The target was the penicillinase repressor from Planctomycetia.

Target sequence: MARKKPTERLAAGEINILRLLWDLGASTLSAAHAEMVRRGEQVGYTTVQTRLERLVAKNVVTKTSDRPAKYQAAIAPDDVSGPLLDLLLERVSGAVPLFAQLIQDPALTSADLAEMKRLIAEAERNREPEAPKPEKKR

Starting minibinder sequence: SRIERLFESLAKSTSLEGMKEILEEAYDVYDFFKRYGVSEEDIRRVEGLIIVIELIIAEKENQ

Folding the sequences together gives this model.
């Protein structure tokens, strides 16, 4: 039997459930659904069930023999960091057709990063007098 | 400079609203990577991506 590839491509909703399982540990369907609703997700119980069962089928979540059954992550965060980056790159490449050339042309060196940071600081200084947008939580 | 002209060209090919939405997603990924201690290389790649997105947004807001 050939060795399976590390992971199949995961949808964003599936990655969100993995994050929840890493935070909570092994969880029943009811607990997972309640936590997703608490986090502001507008998801139905059966939608969460379908996503969890898909992840079990992909071998990235295991379903225990408990009553009721619990679901737990079978892969580590490092196993999905590459796929998450791939999803972001696909989003950016779709929105910015030349982006792929930027990402692959020169590796981002310390000098390139320093110049980019300088340009950001200059652009912020030259903007109309508006507060920067620090709104990144969650 | 060469990098400035590159970002001017990138900014013309995209929308401000789309880039802001992608920036929020990138920050969510960055927070995830920092929270769970994924590899330093992957963290640096997300940081670089965020800087690129921020430069594109700044260029669009400037013009």
């Amino acid at each position: 039997m050939a060795r399976k590839k590390p992971t199949e491509r995961l949808a964003a909703g599936e990655i969100n459930i993995l994050r929840l399982l890493w935070d909570l540990g092994a969880s029943t369907l009811s607990a997972a659904h309640a936590e997703m609703v608490r986090r502001g997700e507008q998801v139905g119980y059966t939608t969460v069930q379908t996503r969890l069962e898909r992840l079990v089928a992909k071998n990235v979540v295991t379903k225990t023999s408990d009553r009721p059954a619990k679901y737990q992550a079978a892969i580590a965060p490092d196993d999905v960091s590459g796929p998450l980056l791939d999803l972001l790159l696909e989003r950016v490449s779709g929105a910015v057709p030349l982006f792929a050339q930027l990402i692959q042309d020169p590796a981002l060196t310390s000098a390139d990063l320093a110049e980019m940071k300088r340009l950001i600081a200059e652009a912020e200084r030259n903007r109309e007098p508006e507060a920067p947008k620090p709104e990144k939580k969650r | 400079s060469r990098i400035e002209r590159l970002f001017e060209s990138l900014a013309k090919s995209t929308s401000l609203e789309g880039m802001k939405e992608i920036l929020e997603e990138a920050y969510d990924v960055y927070d995830f990577f920092k929270r769970y201690g994924v590899s330093e290389e992957d963290i640096r790649r997300v940081e670089g991506l965020i800087i690129v997105i921020e430069l594109i947004i700044a260029e669009k807001e400037n013009q």

All structures and binding changes described here were predicted by computation, and none was measured.

The first trial combined p.Leu10Phe in the binder's first helix with p.Ile51Glu in its third. The predicted change in binding was negligible. Neither this variant nor the starting design settled into a reliable pose, so there were no contacts to interpret. The starting design remained the incumbent, the best so far.

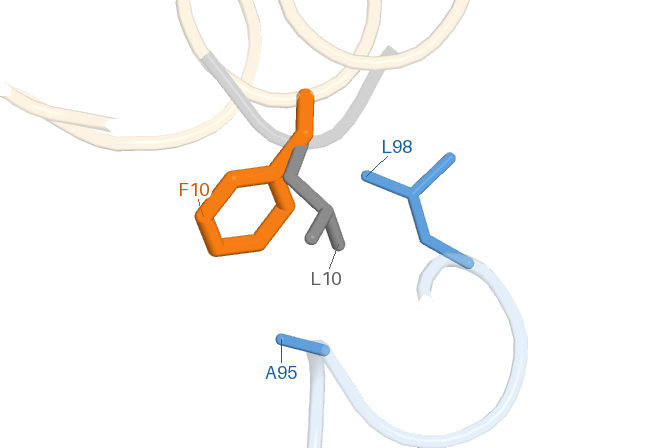
The p.Leu10Phe site near target Ala95 and Leu98, with the old binder laid onto the new pose, the old side chain gray, the new one orange and target residues blue. The close-ups each come from a single predicted structure, whose polar contacts are dashed; the text goes by what most predictions agree on, which may be fewer bonds.

The second trial made p.Gly48Met in helix 3. Its predicted effect was to strengthen binding, and it became the incumbent. A pose now emerged, although Met48 had no consistent contact with the target. Methionine favors helices much more than glycine does, so it may have helped by steadying helix 3.

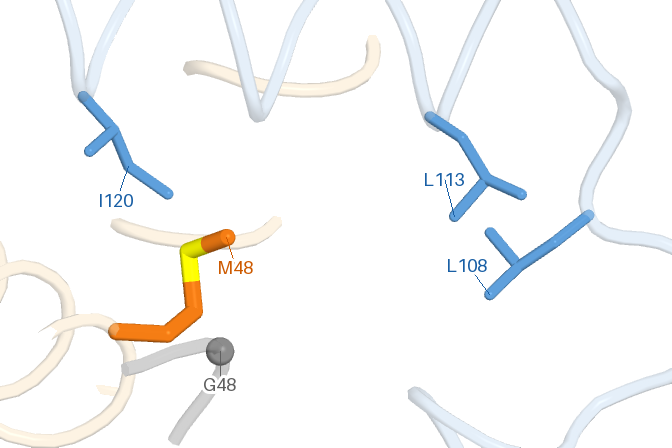
The p.Gly48Met site with target Leu108, Leu113 and Ile120.

In the third trial, the helix 2 variant p.Phe33Tyr was modelled as a weaker binder than the incumbent and was dropped. Phe33 had packed against target Ser81 and Leu84. Tyrosine kept Ser81 and hydrogen-bonded to its backbone, but lost Leu84, while binder Ser39 lost a backbone hydrogen bond to target Asp78. Accommodating the hydroxyl may have disturbed a snug nonpolar fit.

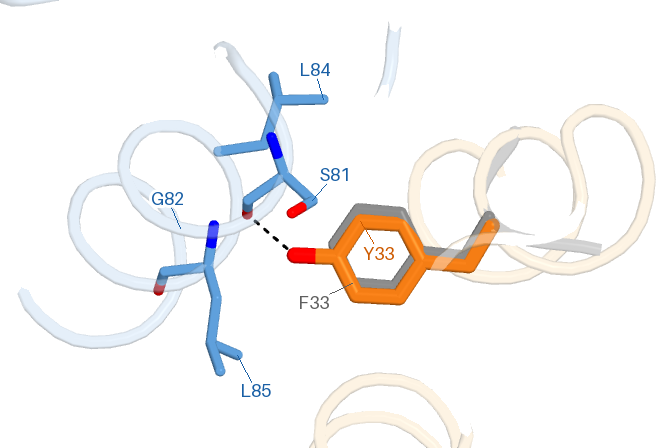
The p.Phe33Tyr site with target Ser81, Leu84 and Leu85, the old binder laid onto the new pose.

The fourth trial paired p.Ser9Glu in helix 1 with p.Ser39Asp in the loop before helix 3. With both made, binding was expected to be better, and both were kept. Binder position 9 had no stable target contact before or after, and Asp39 retained the backbone hydrogen bond to target Asp78. These contacts did not explain the gain, and neither swap could be credited alone.

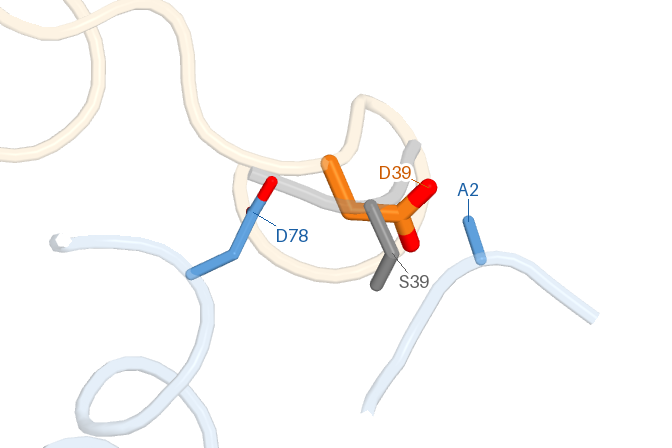
The p.Ser39Asp site with target Ala2 and Asp78.

The fifth trial, p.Leu6Asn in helix 1, was predicted to be roughly neutral and was not kept. Leu6 had rested against target Leu102, which the polar asparagine only grazed. That hydrophobic contact apparently contributed little.

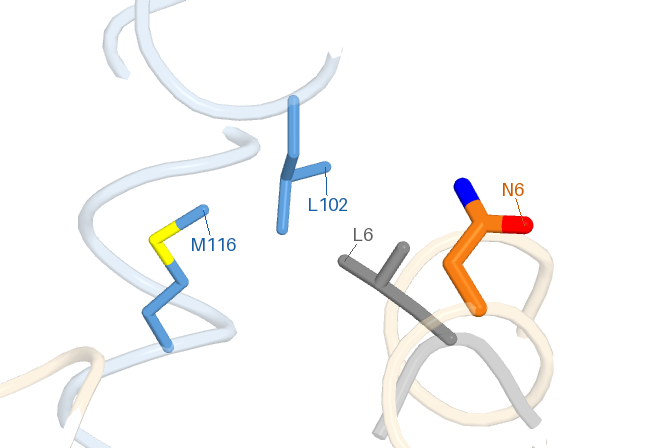
The p.Leu6Asn site with target Leu102 and Met116.

For the sixth trial, p.Glu61Asp near the end of helix 3, the computed binding was essentially unchanged, and the incumbent stayed. Neither acid held a lasting target contact in these models, consistent with little effect from shortening the side chain.

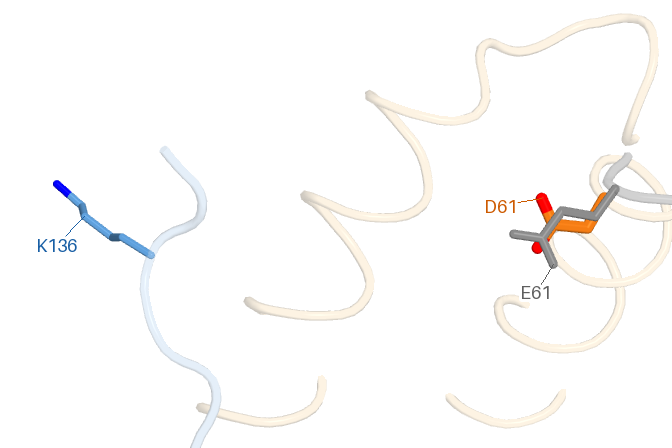
The p.Glu61Asp site with target Lys136.

The seventh trial introduced p.Val46Phe in helix 3. It weakened predicted binding greatly and was discarded. Val46 had only brushed target Leu85 and Leu88. Phenylalanine packed against both, but the pose shifted, binder Ala26 lost target Leu88, and binder Thr14 lost its hydrogen bond to the backbone of target Ala95. The ring was probably too large for the space, making its own contacts at its neighbors' expense.

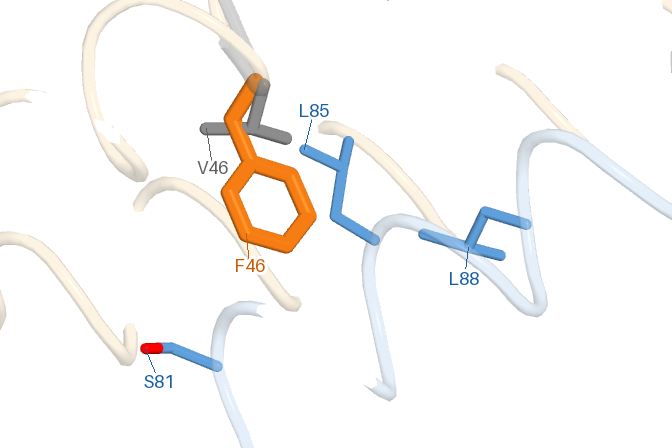
The p.Val46Phe site with target Ser81, Leu85 and Leu88, the old binder laid onto the new pose.

The eighth trial combined p.Thr14Val, in the loop after helix 1, with p.Met48Lys. Set against the incumbent, this variant was a stronger binder in the model and replaced it. Val14 gave up threonine's hydrogen bond to the backbone of target Ala95 but stayed against target Val96, a plausible partner for a wholly nonpolar side chain. Met48 had by then come to lie on target Ile120, whereas Lys48 lay on target Leu113. Lysine also favors helices and can pack through its hydrocarbon stem. Either swap, or both, could have supplied the gain.

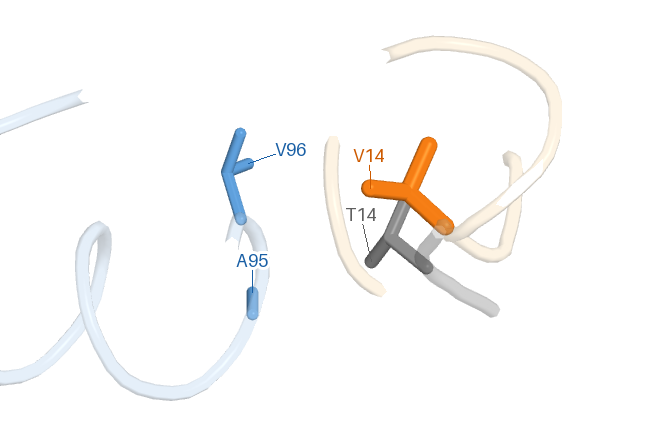
The p.Thr14Val site with target Ala95 and Val96.

With p.Ala26Ile in helix 2, the ninth trial, binding was expected to be comparable, so Ala26 stayed. Both side chains met target Leu88. Elsewhere, binder Val52 gained target Met116 as binder Ile3 lost it, and binder Leu49 lost target Val92. The extra bulk seemed to redistribute packing without improving it.

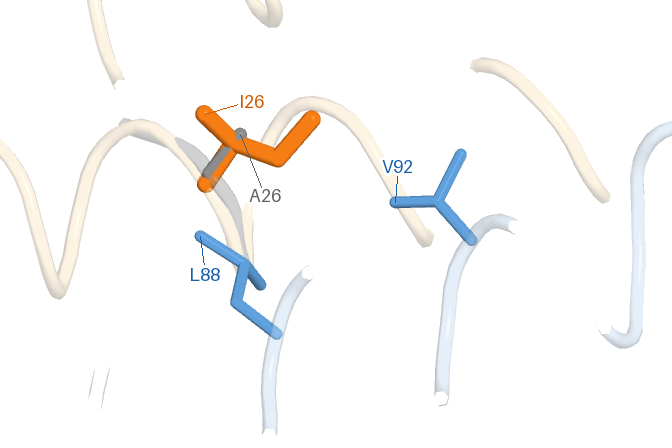
The p.Ala26Ile site with target Leu88 and Val92.

The tenth trial, p.Asp42Tyr early in helix 3, yielded what was probably a better binder by the model's estimate, and it became the incumbent. Asp42 had hydrogen-bonded to target Ser81 and touched target Leu85. Tyrosine gave up both interactions and lay against target Ser81 and Gly82. Glycine leaves a shallow patch on a helix that a flat ring can cover, and removing a charge from beside a leucine may also have helped.

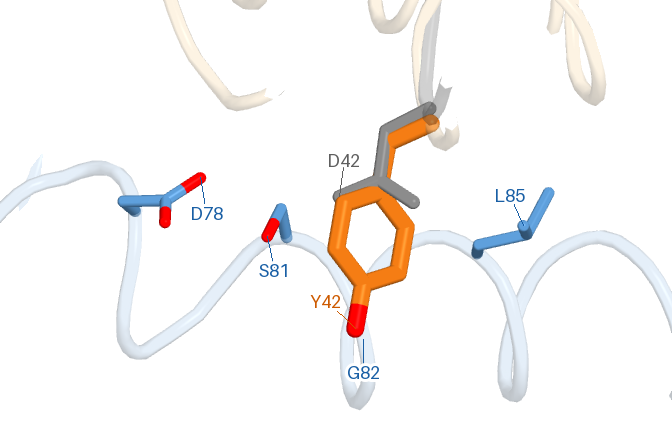
The p.Asp42Tyr site with target Ser81, Gly82 and Leu85.

The eleventh trial, p.Val29Ile in helix 2, produced no real change in predicted binding and was not adopted. Val29 had contacted target Leu84 and Leu88, and isoleucine kept only Leu88. A similarly branched, slightly larger residue seemed to be tolerated even so.

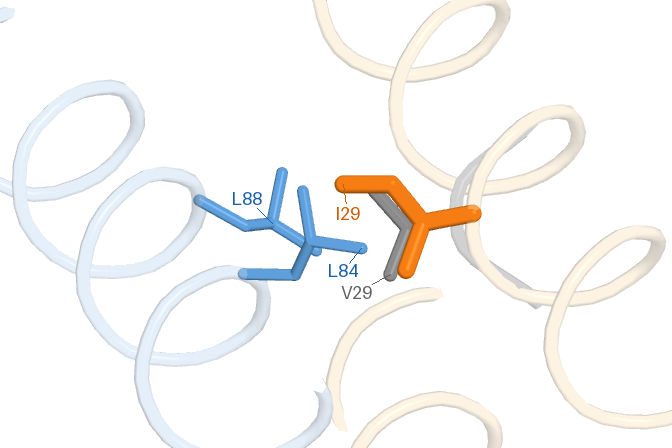
The p.Val29Ile site with target Leu84 and Leu88.

The twelfth trial made p.Leu49Ile in helix 3, which left modelled binding about as it was, so Leu49 stayed. Leucine had nestled among target Leu88, Leu89, Val92 and Phe99. Isoleucine exchanged Val92 for target Ile103 and kept the rest, suggesting that this hydrophobic patch accepted either shape.

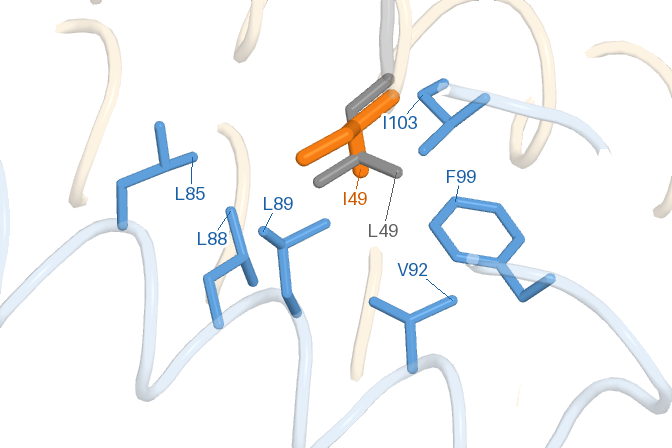
The p.Leu49Ile site with target Leu88, Leu89, Val92, Phe99 and Ile103.

The thirteenth trial joined p.Phe33Tyr to p.Ile53Val in helix 3. Compared with the incumbent, the variant was predicted to bind far more weakly, and both swaps were dropped. Tyr33 hydrogen-bonded to the backbone of target Ser81 and Leu85 but again lost target Leu84. Val53 lost isoleucine's faint contact with target Val92. The earlier result made tyrosine a suspect, although the larger loss could not be assigned to either swap.

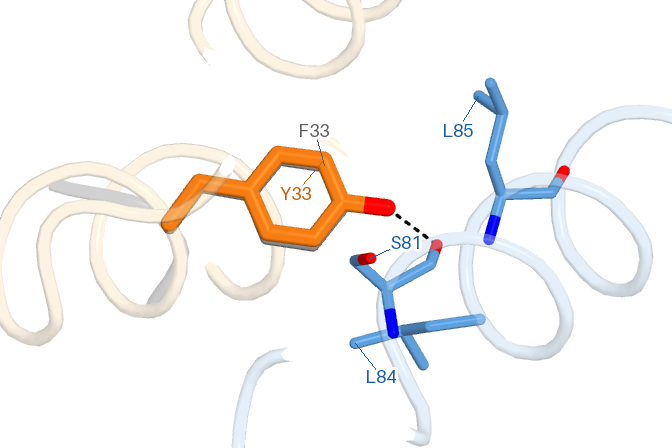
The p.Phe33Tyr site with target Ser81, Leu84 and Leu85.

With p.Val29Met in helix 2, the fourteenth trial, binding was expected to be poorer, and Val29 stayed. Methionine kept target Leu84 and Leu88 and also reached target Leu85, so lost contacts were not the explanation. Since valine and isoleucine had fared alike, the site may prefer a compact, branched residue to a long, flexible one.

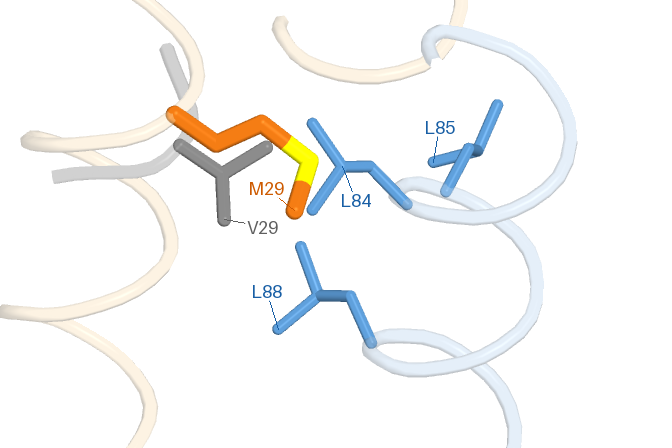
The p.Val29Met site with target Leu84, Leu85 and Leu88.

The fifteenth trial, p.Leu55Trp in helix 3, gave a probably worse binder according to the model and was discarded. Leu55 had fitted against target Met116, Leu119 and Ile120. Tryptophan kept only Ile120 and picked up target Lys117. The pose shifted, with binder Ser1 and Ile3 both losing target Glu115. The large ring apparently could not sit where leucine had.

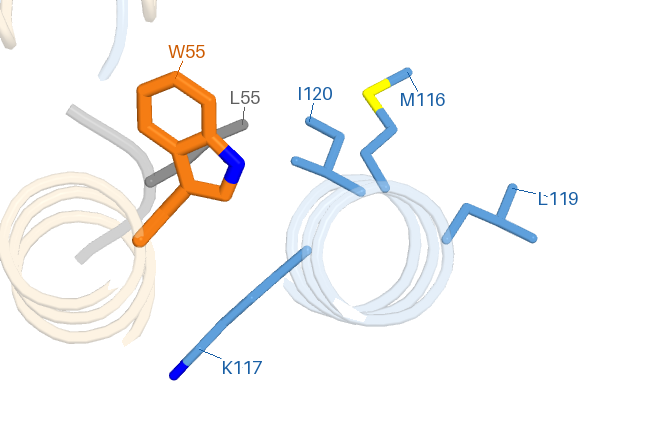
The p.Leu55Trp site with target Met116, Lys117, Leu119 and Ile120.

The sixteenth trial combined p.Glu8Lys in helix 1 with p.Arg35Lys in helix 2. The computed change in binding was negligible, and neither was kept. Binder position 8 had no persistent target contact with either charge, and Lys35 preserved arginine's salt bridge to target Asp23, so either basic residue seemed to serve.

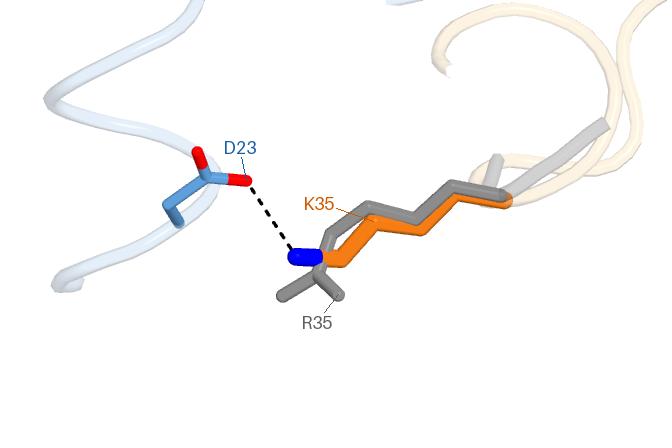
The p.Arg35Lys site with target Asp23.

The best design overall was the incumbent from the tenth trial, carrying p.Ser9Glu, p.Thr14Val, p.Ser39Asp, p.Asp42Tyr and p.Gly48Lys. It had a confidently modelled interface and was predicted to bind far better than the start.

Final sequence: SRIERLFEELAKSVSLEGMKEILEEAYDVYDFFKRYGVDEEYIRRVEKLIIVIELIIAEKENQ

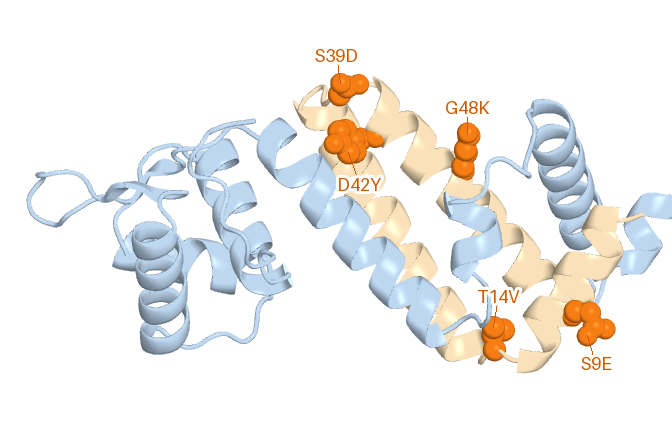
The whole final complex, with the target pale blue, the binder pale orange and side chains that differ from the start as orange spheres.

Overall, the predictions favored well-fitted nonpolar side chains along the target's hydrophobic helical surfaces. Target Leu84, Leu88, Leu89, Val92 and Phe99 were covered by a binder group with valine or isoleucine at 29, phenylalanine at 33 and leucine or isoleucine at 49. Target Met116, Leu119 and Ile120 suited leucine at binder position 55, and target Ser81 and Gly82 suited tyrosine at 42. Helix-favoring methionine beat glycine at binder position 48, while lysine there and valine at 14, against target Val96, were favored as a pair.

Other modelled contacts were never tested by a swap. Binder Phe7 lay on target Leu102 and Met116, and binder Phe32 and Tyr36 on target Trp22 and Pro77. Binder Arg2, Glu25 and Asp28 formed salt bridges with target Asp112, Arg91 and Arg19, respectively. Among the tested charges, either arginine or lysine at binder position 35 could pair with target Asp23.

The predictions argued against the bulk of phenylalanine at binder position 46 or tryptophan at 55, against methionine at 29, and against tyrosine's hydroxyl at 33. Each made new contacts yet lowered predicted binding, so an added contact appeared worthwhile only when it suited the surrounding fit.